The target is a DUF2250 domain-containing protein from Thermodesulfobacterium, and the sequence used may be a single domain of it. Its binding site is largely helical, joining a stretch near the N-terminus to another near the C-terminus.

Target sequence: MSKTSLPWEKLDHKDWEILKDLYKDGADCAKFIARRFGWDLKETIEKLKKLEKEKFLKRVKGRFAIIRGKLKHMNHTYYEVTREVKLYFRRSKYSFKRS

The binder is an antibody Fv, numbered sequentially along each chain.

Starting design: VH: QVQLVESGPALVKPTQTLTLTCSFSGFSLTTGSITISWIRQPPGKALEWLALIWSNDYKLYSSSLKTRLTISKDTSKSQVVLTMTNMDPVDTATYYCARKLNEEYQPTTAFGLWGRGTLVTVSS VL: QPVLTQPPSASGTPGQRVTISCSGSSSNIGDYIVSWYQQVPGTAPKLLIYGNDERLSGVPDRFSGSKSATSASLAISGLQSEDEADYYCAAAPITPSGFTVFGGGTKLTVL

Predicted starting complex, target first:
């Protein structure tokens, strides 16, 4: 897998917790992420915008979406991990043979 | 070019507080993903991870030792400091500082850069 | 946190292949990234394998790593006398914010 498309070196510990949470449990919005971790909402919003800008996250599109098993009207911006992030986390389960 | 050097006392008495300094060069602790860790090794025994500190000052400690450890940094001096309270003879060890391998395009969890270590003996 | 178990010793003769195992308590090593270190007595540990199976630049290709859900292995093929050392596995969460756990180490003797 190519590793050169994302600036992984710029992520801090909270960024990594967001990516892990969204990878494991699916898309969510800033309000619920901040509530779940006990973080400041404004800081969480800014981190999600940064992660989207850097292509770690993408917005869930549409007027309605299934969010963590519930059909939601898209009143909030919901984010999900990108394909590159999914591939990164899968590495913990397997050995890769490619350099 | 990139280097870590541990410094501190070679001998401490039981109950004293140990202070160790990791002086680093060839990189700056200003990038969000860079961490410095402390790892110790008692003579003839296994490696034991103690603590880490991130460039943004986030800290994590070994759960068994967390009440005795404090880690801090001074980015202007290129130093990371570990303090360990209430030293005991079982804490006799070589203490290393280490940085995780920093690949150009992804972080890793492995320690690619180690200091030479400093032996601390705890004895009356 | 997992507890990592390694055999306390291993041995082989020059030219042979030796495998050193690293297994996690409660079979949870599958959620962690494994690395391997060589330590010659009196020196700091040296990284050999990171990311479960990636060889650090400059490490001979006779060293290889692998990982399954429950264990990891370091293999040394074409064993040489200079391979006599202590070998440690380590496991960490895939996120760099986490702790690291070291195995108890394996003393490799070249006969």
């Amino acid at each position: 897998m190519s590793k050169t498309s994302l600036p992984w070196e710029k992520l801090d510990h909270k960024d990594w917790e967001i990516l892990k949470d969204l990878y494991k449990d699916g898309a969510d919005c800033a309000k619920f992420i901040a509530r779940r971790f006990g973080w400041d909402l404004k800081e969480t919003i800014e981190k999600l915008k940064k992660l989207e800008k850097e292509k770690f996250l993408k917005r869930v599109k549409g007027r309605f979406a299934i969010i963590r098993g519930k059909l939601k009207h898209m009143n909030h911006t919901y984010y999900e991990v990108t394909r590159e992030v999914k591939l990164y986390f899968r590495r913990s389960k397997y050995s890769f043979k490619r350099s | 070019q990139v280097q870590l050097v541990e410094s501190g006392p070679a001998l401490v008495k039981p109950t004293q507080t140990l202070t160790l300094t990791c002086s680093f060069s060839g990189f700056s602790l200003t990038t969000g993903s860079i961490t410095i860790s402390w790892i110790r090794q008692p003579p003839g025994k296994a490696l034991e991870w103690l603590a880490l500190i991130w460039s943004n000052d986030y800290k994590l400690y070994s759960s068994s030792l967390k009440t005795r450890l404090t880690i801090s940094k001074d980015t202007s001096k290129s130093q990371v400091v570990l303090t360990m309270t209430n030293m005991d003879p079982v804490d006799t060890a070589t203490y290393y500082c280490a940085r995780k391998l920093n690949e150009e395009y992804q972080p890793t969890t492995a320690f690619g850069l180690w200091g030479r270590g400093t032996l601390v003996t705890v004895s009356s | 946190q997992p507890v990592l178990t390694q055999p306390p010793s291993a041995s082989g003769t020059p030219g042979q292949r030796v495998t050193i195992s690293c297994s996690g308590s409660s079979s949870n090593i599958g959620d962690y990234i494994v690395s391997w270190y060589q330590q010659v007595p009196g020196t700091a540990p040296k990284l050999l394998i990171y990311g479960n199976d990636e060889r650090l630049s400059g490490v001979p290709d006779r060293f290889s790593g692998s990982k399954s859900a429950t264990s990891a292995s370091l293999a040394i093929s074409g064993l040489q006398s200079e391979d006599e050392a202590d070998y440690y596995c380590a496991a960490a969460p895939i996120t760099p914010s986490g702790f690291t756990v070291f195995g108890g180490g394996t003393k490799l003797t070249v006969l």

All structures and binding effects here are computed, reflecting a model's judgment of each interface without any measurement. Each candidate is made from, and compared with, the best design so far, called the incumbent.

At the start, the heavy chain meets the target's Trp8, Glu9, Asp12, His13 and Trp16. The light chain shares His13 and Trp16 and also reaches the target's Lys20, Tyr88, Phe89 and Ser92.

What happens when heavy-chain Y105I in CDR-H3 is paired with light-chain G30S in CDR-L1? Predicted binding is about the same, so the starting design stays. The tyrosine only grazes the target's Lys3, Leu6 and Trp8, and isoleucine makes no lasting contact. Serine, like the glycine, just brushes the target's Lys93. Both positions seem peripheral in this pose.

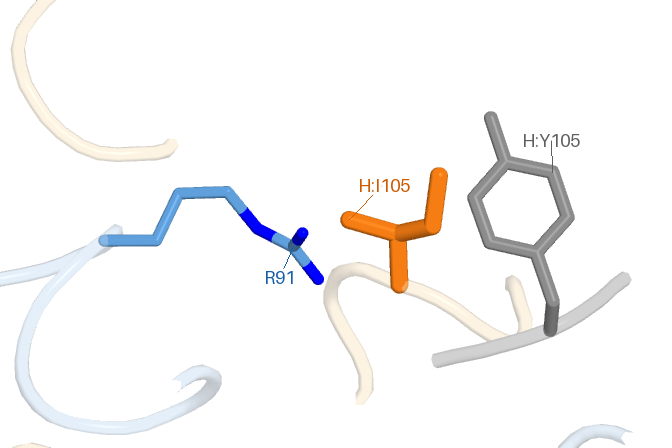
Heavy-chain Y105I near the target's Arg91, with the old binder laid onto the new pose, the old side chain gray, the new one orange and target residues blue. Each close-up shows one of several predicted models, with close polar atoms joined by dashes; some don't hold up in repeat predictions, and the text doesn't count them.

How does heavy-chain N56D in CDR-H2 fare? It is favored by the calculation and becomes the incumbent. Asparagine hydrogen-bonds to the target's His13, and aspartate keeps that bond while bringing a negative charge close to the target's Asp12. A carboxylate may be a good enough partner for histidine to outweigh the repulsion.

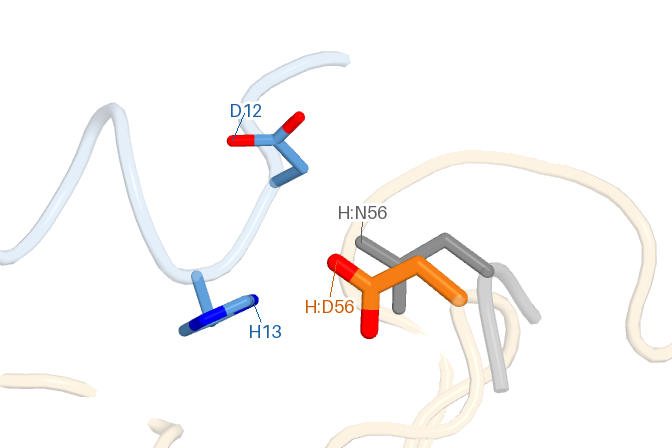
Heavy-chain N56D with the target's Asp12 and His13.

What follows from heavy-chain E104K in CDR-H3 with light-chain S97E in CDR-L3? Predicted binding is stronger, and both mutations are carried forward. Heavy-chain Glu104 lies near the like-charged Glu9 of the target, whereas lysine merely skims it. Light-chain Ser97 hardly reaches the target's His13, while glutamate rests against it and forms a salt bridge with the target's Lys20, though close to its Glu17. Better charge matching is plausible, even with a light-chain salt bridge to the target's Arg91 lost, but the credit cannot be divided.

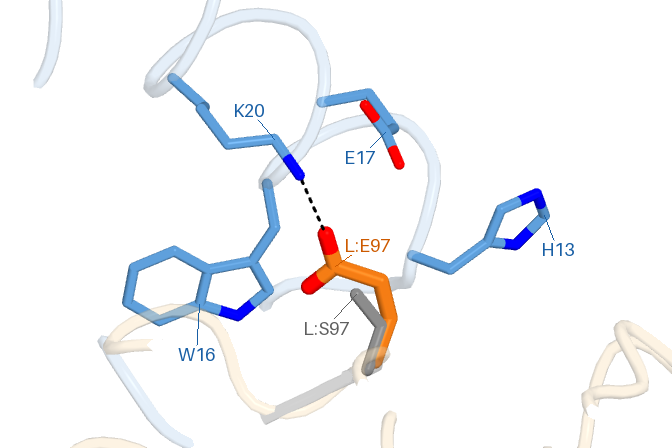
Light-chain S97E with the target's His13, Trp16, Glu17 and Lys20.

What about heavy-chain W54Y and K104L together with light-chain I94F? This candidate is far less likely to bind, by the model, and is dropped. In the incumbent, heavy-chain Trp54 of CDR-H2 lies against the target's Asp12 and His13. Light-chain Ile94 of CDR-L3 touches the target's Phe89 and Ser92, its backbone bonding to the target's Tyr88. The candidate cannot be placed reliably, so there are no new contacts to explain the loss.

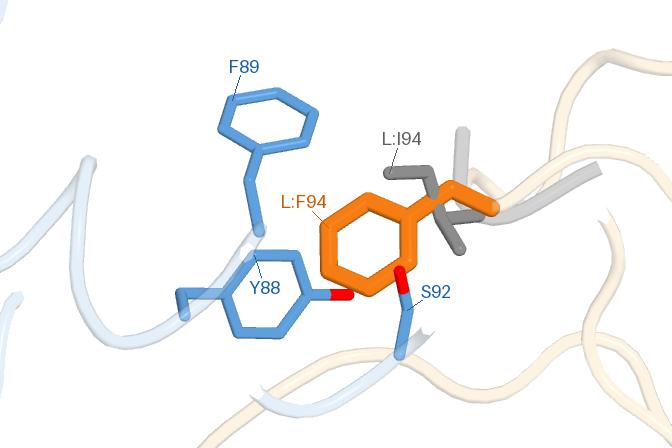
Light-chain I94F with the target's Tyr88, Phe89 and Ser92.

What does heavy-chain W54Y do alone? Predicted binding is weaker, though less drastically, and the tryptophan stays. Tyrosine still meets the target's His13 but gives up its Asp12, while heavy-chain Ser33 rearranges its backbone bonds to the target. The broader indole ring probably covers this patch better.

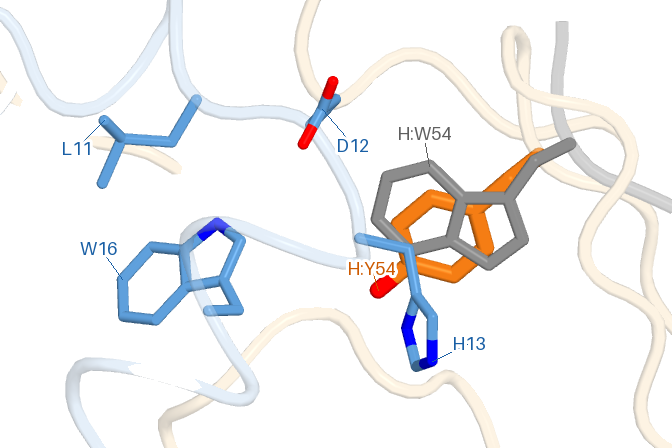
Heavy-chain W54Y with the target's Leu11, Asp12, His13 and Trp16.

How does the model respond to heavy-chain D56Y? The calculation strongly disfavors it, and the aspartate is kept. Tyrosine leans on the target's Asp12 and bonds to the backbone of its Lys10, removing the like-charge pairing. However, the hydrogen bond to the target's His13 disappears, and heavy-chain Trp54 loses that histidine too. A bulky ring here seems to disturb its neighbors.

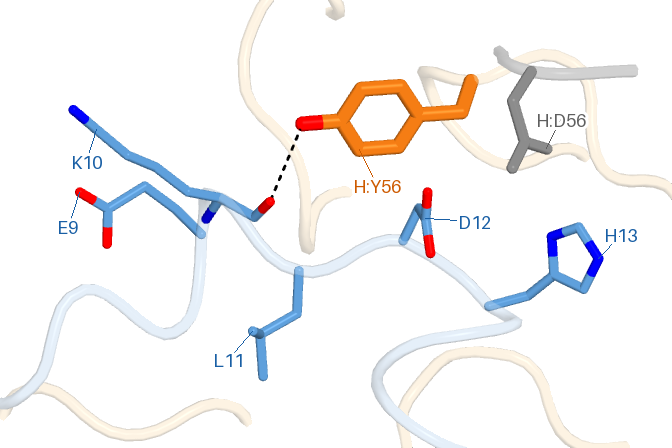
Heavy-chain D56Y with the target's Glu9, Lys10, Leu11, Asp12 and His13.

What comes of light-chain I33M in CDR-L1? Predicted binding is essentially unchanged, so the incumbent holds. Methionine settles against the target's Ser92, which isoleucine only grazes, but heavy-chain Ser33 loses touch with the target's Lys10. Extra nonpolar contact with a small polar residue may be worth little.

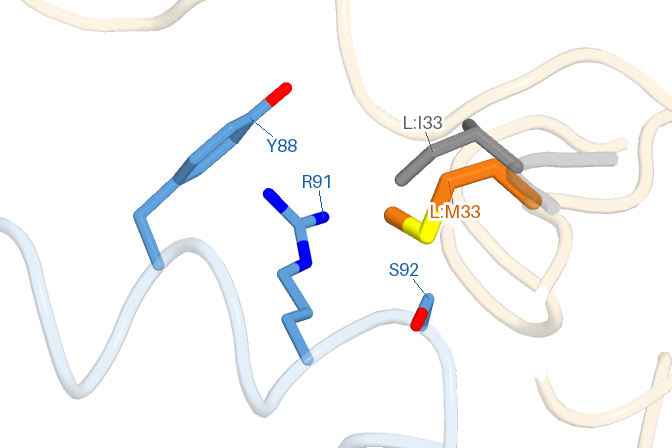
Light-chain I33M with the target's Tyr88, Arg91 and Ser92.

Where does heavy-chain E103V in CDR-H3 lead? The candidate is more likely to bind, by the model, and takes over as incumbent. Both side chains only brush the target's Glu9, but adjacent heavy-chain Asn102 now rests on it. Removing a negative charge, or changing the loop's shape, may let CDR-H3 draw closer.

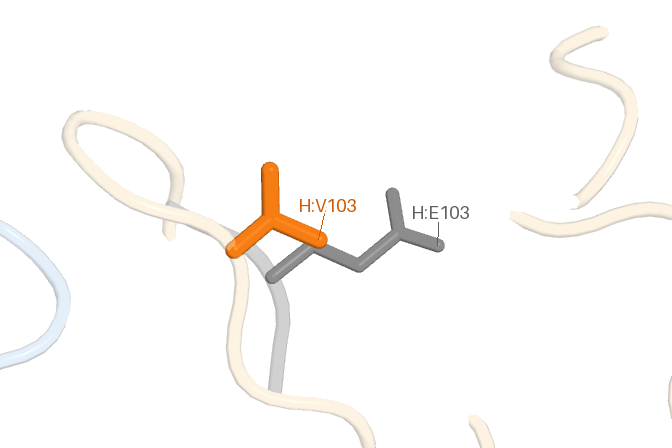
Heavy-chain E103V, with no target residue close enough to be drawn.

What is the effect of heavy-chain Q106K, in the same loop? The calculation is indifferent, and the mutation is set aside. Glutamine and lysine alike just skim the target's Trp8 and Glu9, and the added positive charge makes no salt bridge.

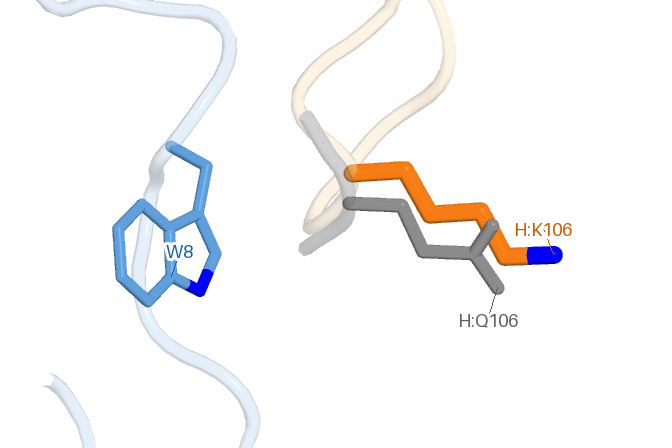
Heavy-chain Q106K with the target's Trp8.

How do heavy-chain N102L and light-chain I94P perform together? Predicted binding is much weaker, and neither is adopted here. Leucine loses the asparagine's contact with the target's Glu9. Proline gives up the backbone bond to the target's Tyr88 and the contacts with its Phe89 and Ser92, touching its Tyr94 instead. The pose shifts, and heavy-chain Tyr105 lets go of the target's Ser5 and Glu9. Both ends of the site are disturbed, so neither mutation can be singled out.

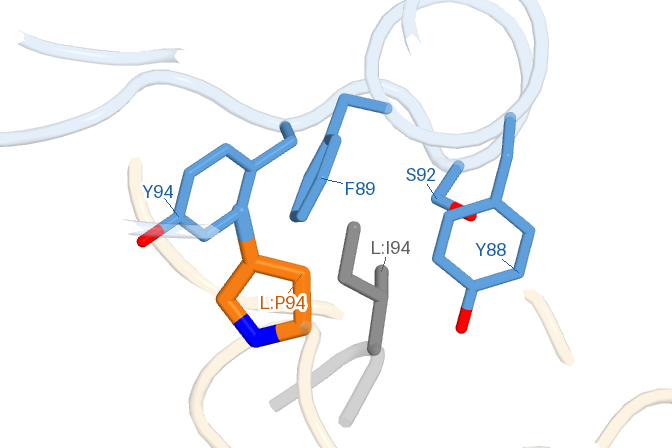
Light-chain I94P with the target's Tyr88, Phe89, Ser92 and Tyr94.

What results from heavy-chain Q106K with light-chain I94P and T95P? The calculation favors this candidate, and all three mutations enter the incumbent. Heavy-chain Lys106 remains marginal. Light-chain Pro94 keeps only the isoleucine's contact with the target's Ser92. Light-chain Pro95 keeps the threonine's contact with the target's Trp16, loses its Lys20 and takes over the backbone bond to its Tyr88.

The pose shifts, bringing heavy-chain Trp54 onto the target's Trp16 and light-chain Glu97 away from the target's Glu17, although heavy-chain Asp56 loses its earlier bond to the target's His13. Since Q106K is neutral alone, a stiffer, proline-rich CDR-L3 is a plausible cause, but neither proline is tested by itself.

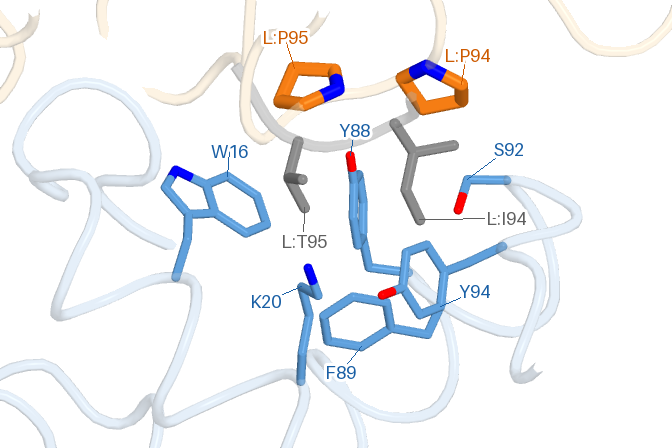
Light-chain I94P and T95P with the target's Trp16, Lys20, Tyr88, Phe89, Ser92 and Tyr94.

What does heavy-chain V103A bring? Predicted binding is weaker, so valine remains. Either residue scarcely touches the target's Glu9, though with alanine, heavy-chain Ser33 loses its bond to the backbone of the target's Leu11. Charge removal alone therefore seems insufficient, and valine's branched side chain may help shape the loop.

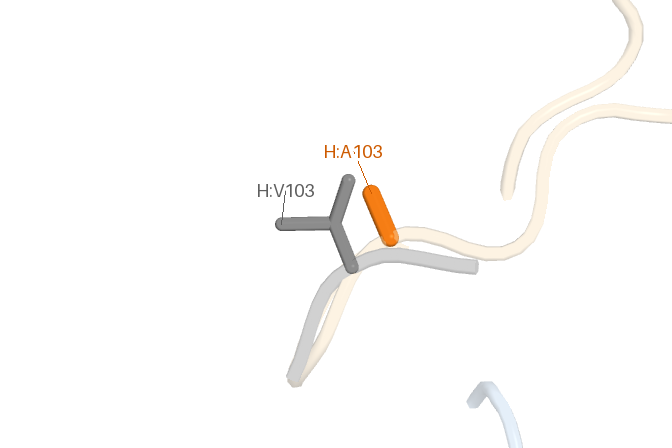
Heavy-chain V103A, with no target residue close enough to be drawn.

What happens with heavy-chain W54H and Y105L plus light-chain P95F? The calculation heavily disfavors them, and the incumbent stands. Histidine retains the target's Asp12 but loses the tryptophan's contacts with its His13 and Trp16. Leucine preserves the tyrosine's contacts with the target's Ser5 and Glu9. Phenylalanine reaches the target's Trp16, Lys20 and Tyr94 as the pose shifts, and the bond to its Tyr88 passes to light-chain Pro94. Weakened CDR-H2 contact would fit the W54Y result, but the mutations are not separated.

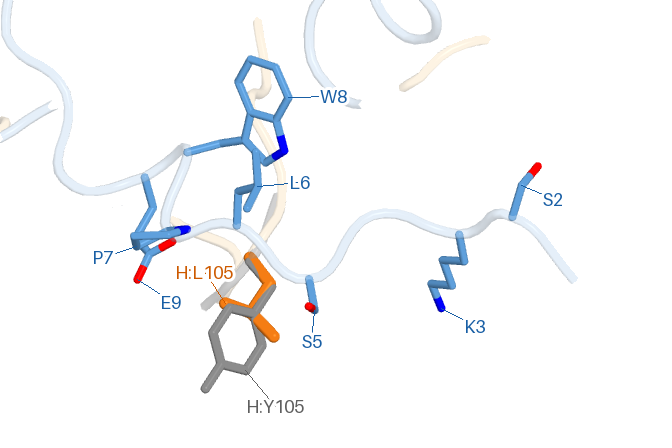
Heavy-chain Y105L with the target's Ser2, Lys3, Ser5, Leu6, Pro7, Trp8 and Glu9.

How is light-chain Y32R in CDR-L1 judged? The candidate is about as likely to bind, by the model, and is not kept. Neither side chain has a consistent contact with the target, so the new charge apparently finds no partner.

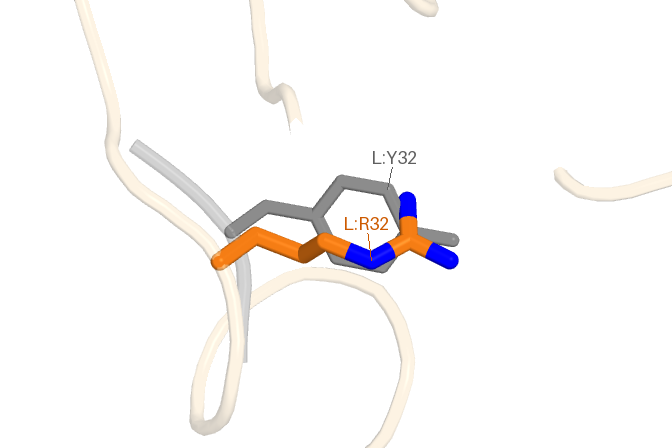
Light-chain Y32R, with no target residue close enough to be drawn.

And light-chain I29L, in the same loop? Predicted binding holds level, leaving the incumbent in place. This exchanges similar hydrophobic residues, and neither engages the target steadily.

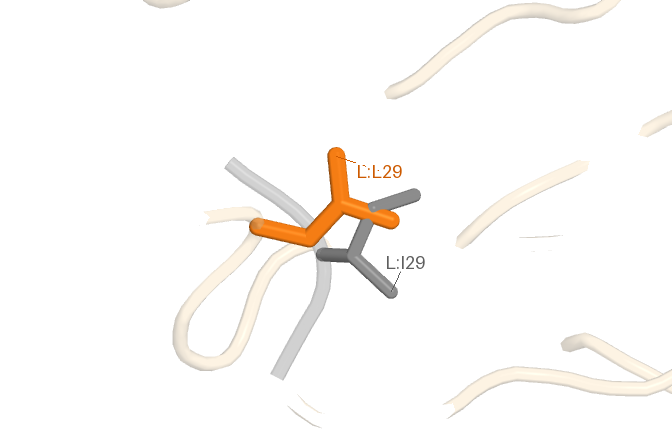
Light-chain I29L, with no target residue close enough to be drawn.

What do heavy-chain S33D and Y58N do alongside light-chain P94F? They make binding less likely, by the model, and are discarded. In CDR-H1, aspartate trades the serine's contact with the target's Lys10 for its Glu9 and makes backbone bonds to its Glu9 and Leu11. In CDR-H2, asparagine keeps the tyrosine's contact with the target's His13 and adds a hydrogen bond. Phenylalanine spreads from the target's Ser92 onto its Tyr88 and Phe96, but light-chain Pro95 loses its bond to that tyrosine. The lost bond, or an acid beside the target's Glu9, may outweigh the added contacts.

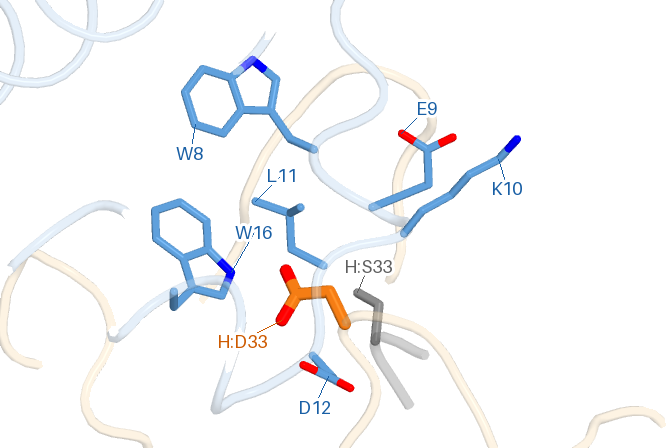
Heavy-chain S33D with the target's Trp8, Glu9, Lys10, Leu11, Asp12 and Trp16.

What is the outcome of heavy-chain Y58G with V103I? Predicted binding is little changed, and the incumbent is retained. Glycine nearly abandons the tyrosine's contact with the target's His13, while isoleucine, branched like valine, still only grazes the target's Glu9. The ring may be dispensable, unless its loss is offset, for instance by a new bond from heavy-chain Asn102 to the target's Glu9 backbone.

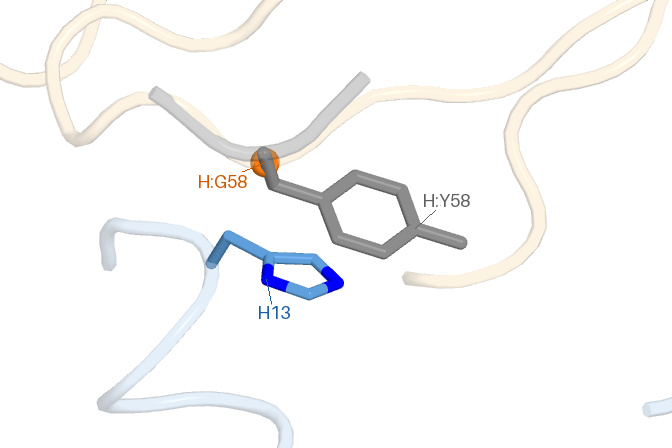
Heavy-chain Y58G with the target's His13.

The best design overall carries heavy-chain N56D, E103V, E104K and Q106K with light-chain I94P, T95P and S97E. Its predicted binding is far stronger than the starting design's, and its interface is modelled with confidence.

Final design: VH: QVQLVESGPALVKPTQTLTLTCSFSGFSLTTGSITISWIRQPPGKALEWLALIWSDDYKLYSSSLKTRLTISKDTSKSQVVLTMTNMDPVDTATYYCARKLNVKYKPTTAFGLWGRGTLVTVSS VL: QPVLTQPPSASGTPGQRVTISCSGSSSNIGDYIVSWYQQVPGTAPKLLIYGNDERLSGVPDRFSGSKSATSASLAISGLQSEDEADYYCAAAPPPPEGFTVFGGGTKLTVL

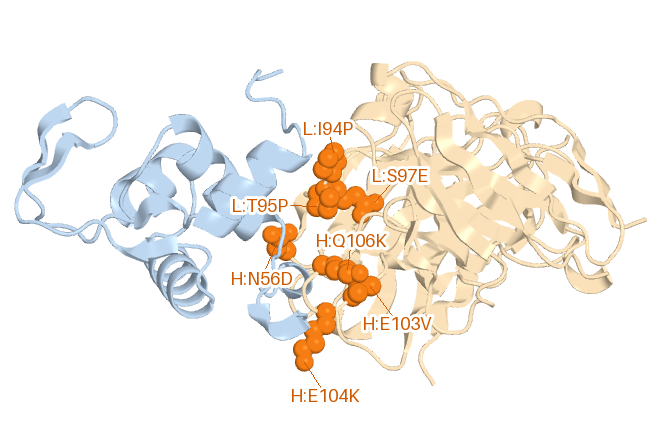
The whole final complex, with the target pale blue, the binder pale orange and side chains that differ from the start as orange spheres.

For this target, the predictions favor a broad tryptophan at heavy-chain 54, covering the target's Asp12, His13 and Trp16, and a compact aspartate at heavy-chain 56 beside the target's His13. Heavy-chain Ser33, Asn102 and Tyr105 line the target's stretch from Ser5 to Leu11, where the model prefers a branched hydrophobic residue at heavy-chain 103 and, less certainly, lysine over glutamate at heavy-chain 104. Heavy-chain Pro107 and the prolines at light-chain 94 to 96 gather around the target's Trp8, Trp16 and Tyr88, with a backbone bond to that tyrosine, while light-chain Asp31 pairs with the target's Lys93.

The predictions argue against smaller rings at heavy-chain 54, tyrosine at heavy-chain 56, alanine at heavy-chain 103 and acidic side chains near the target's Glu9. Phenylalanine at light-chain 94 or 95 appears only in disfavored combinations, so it is suspect without being individually to blame. The CDR-L1 substitutions tried make little predicted difference.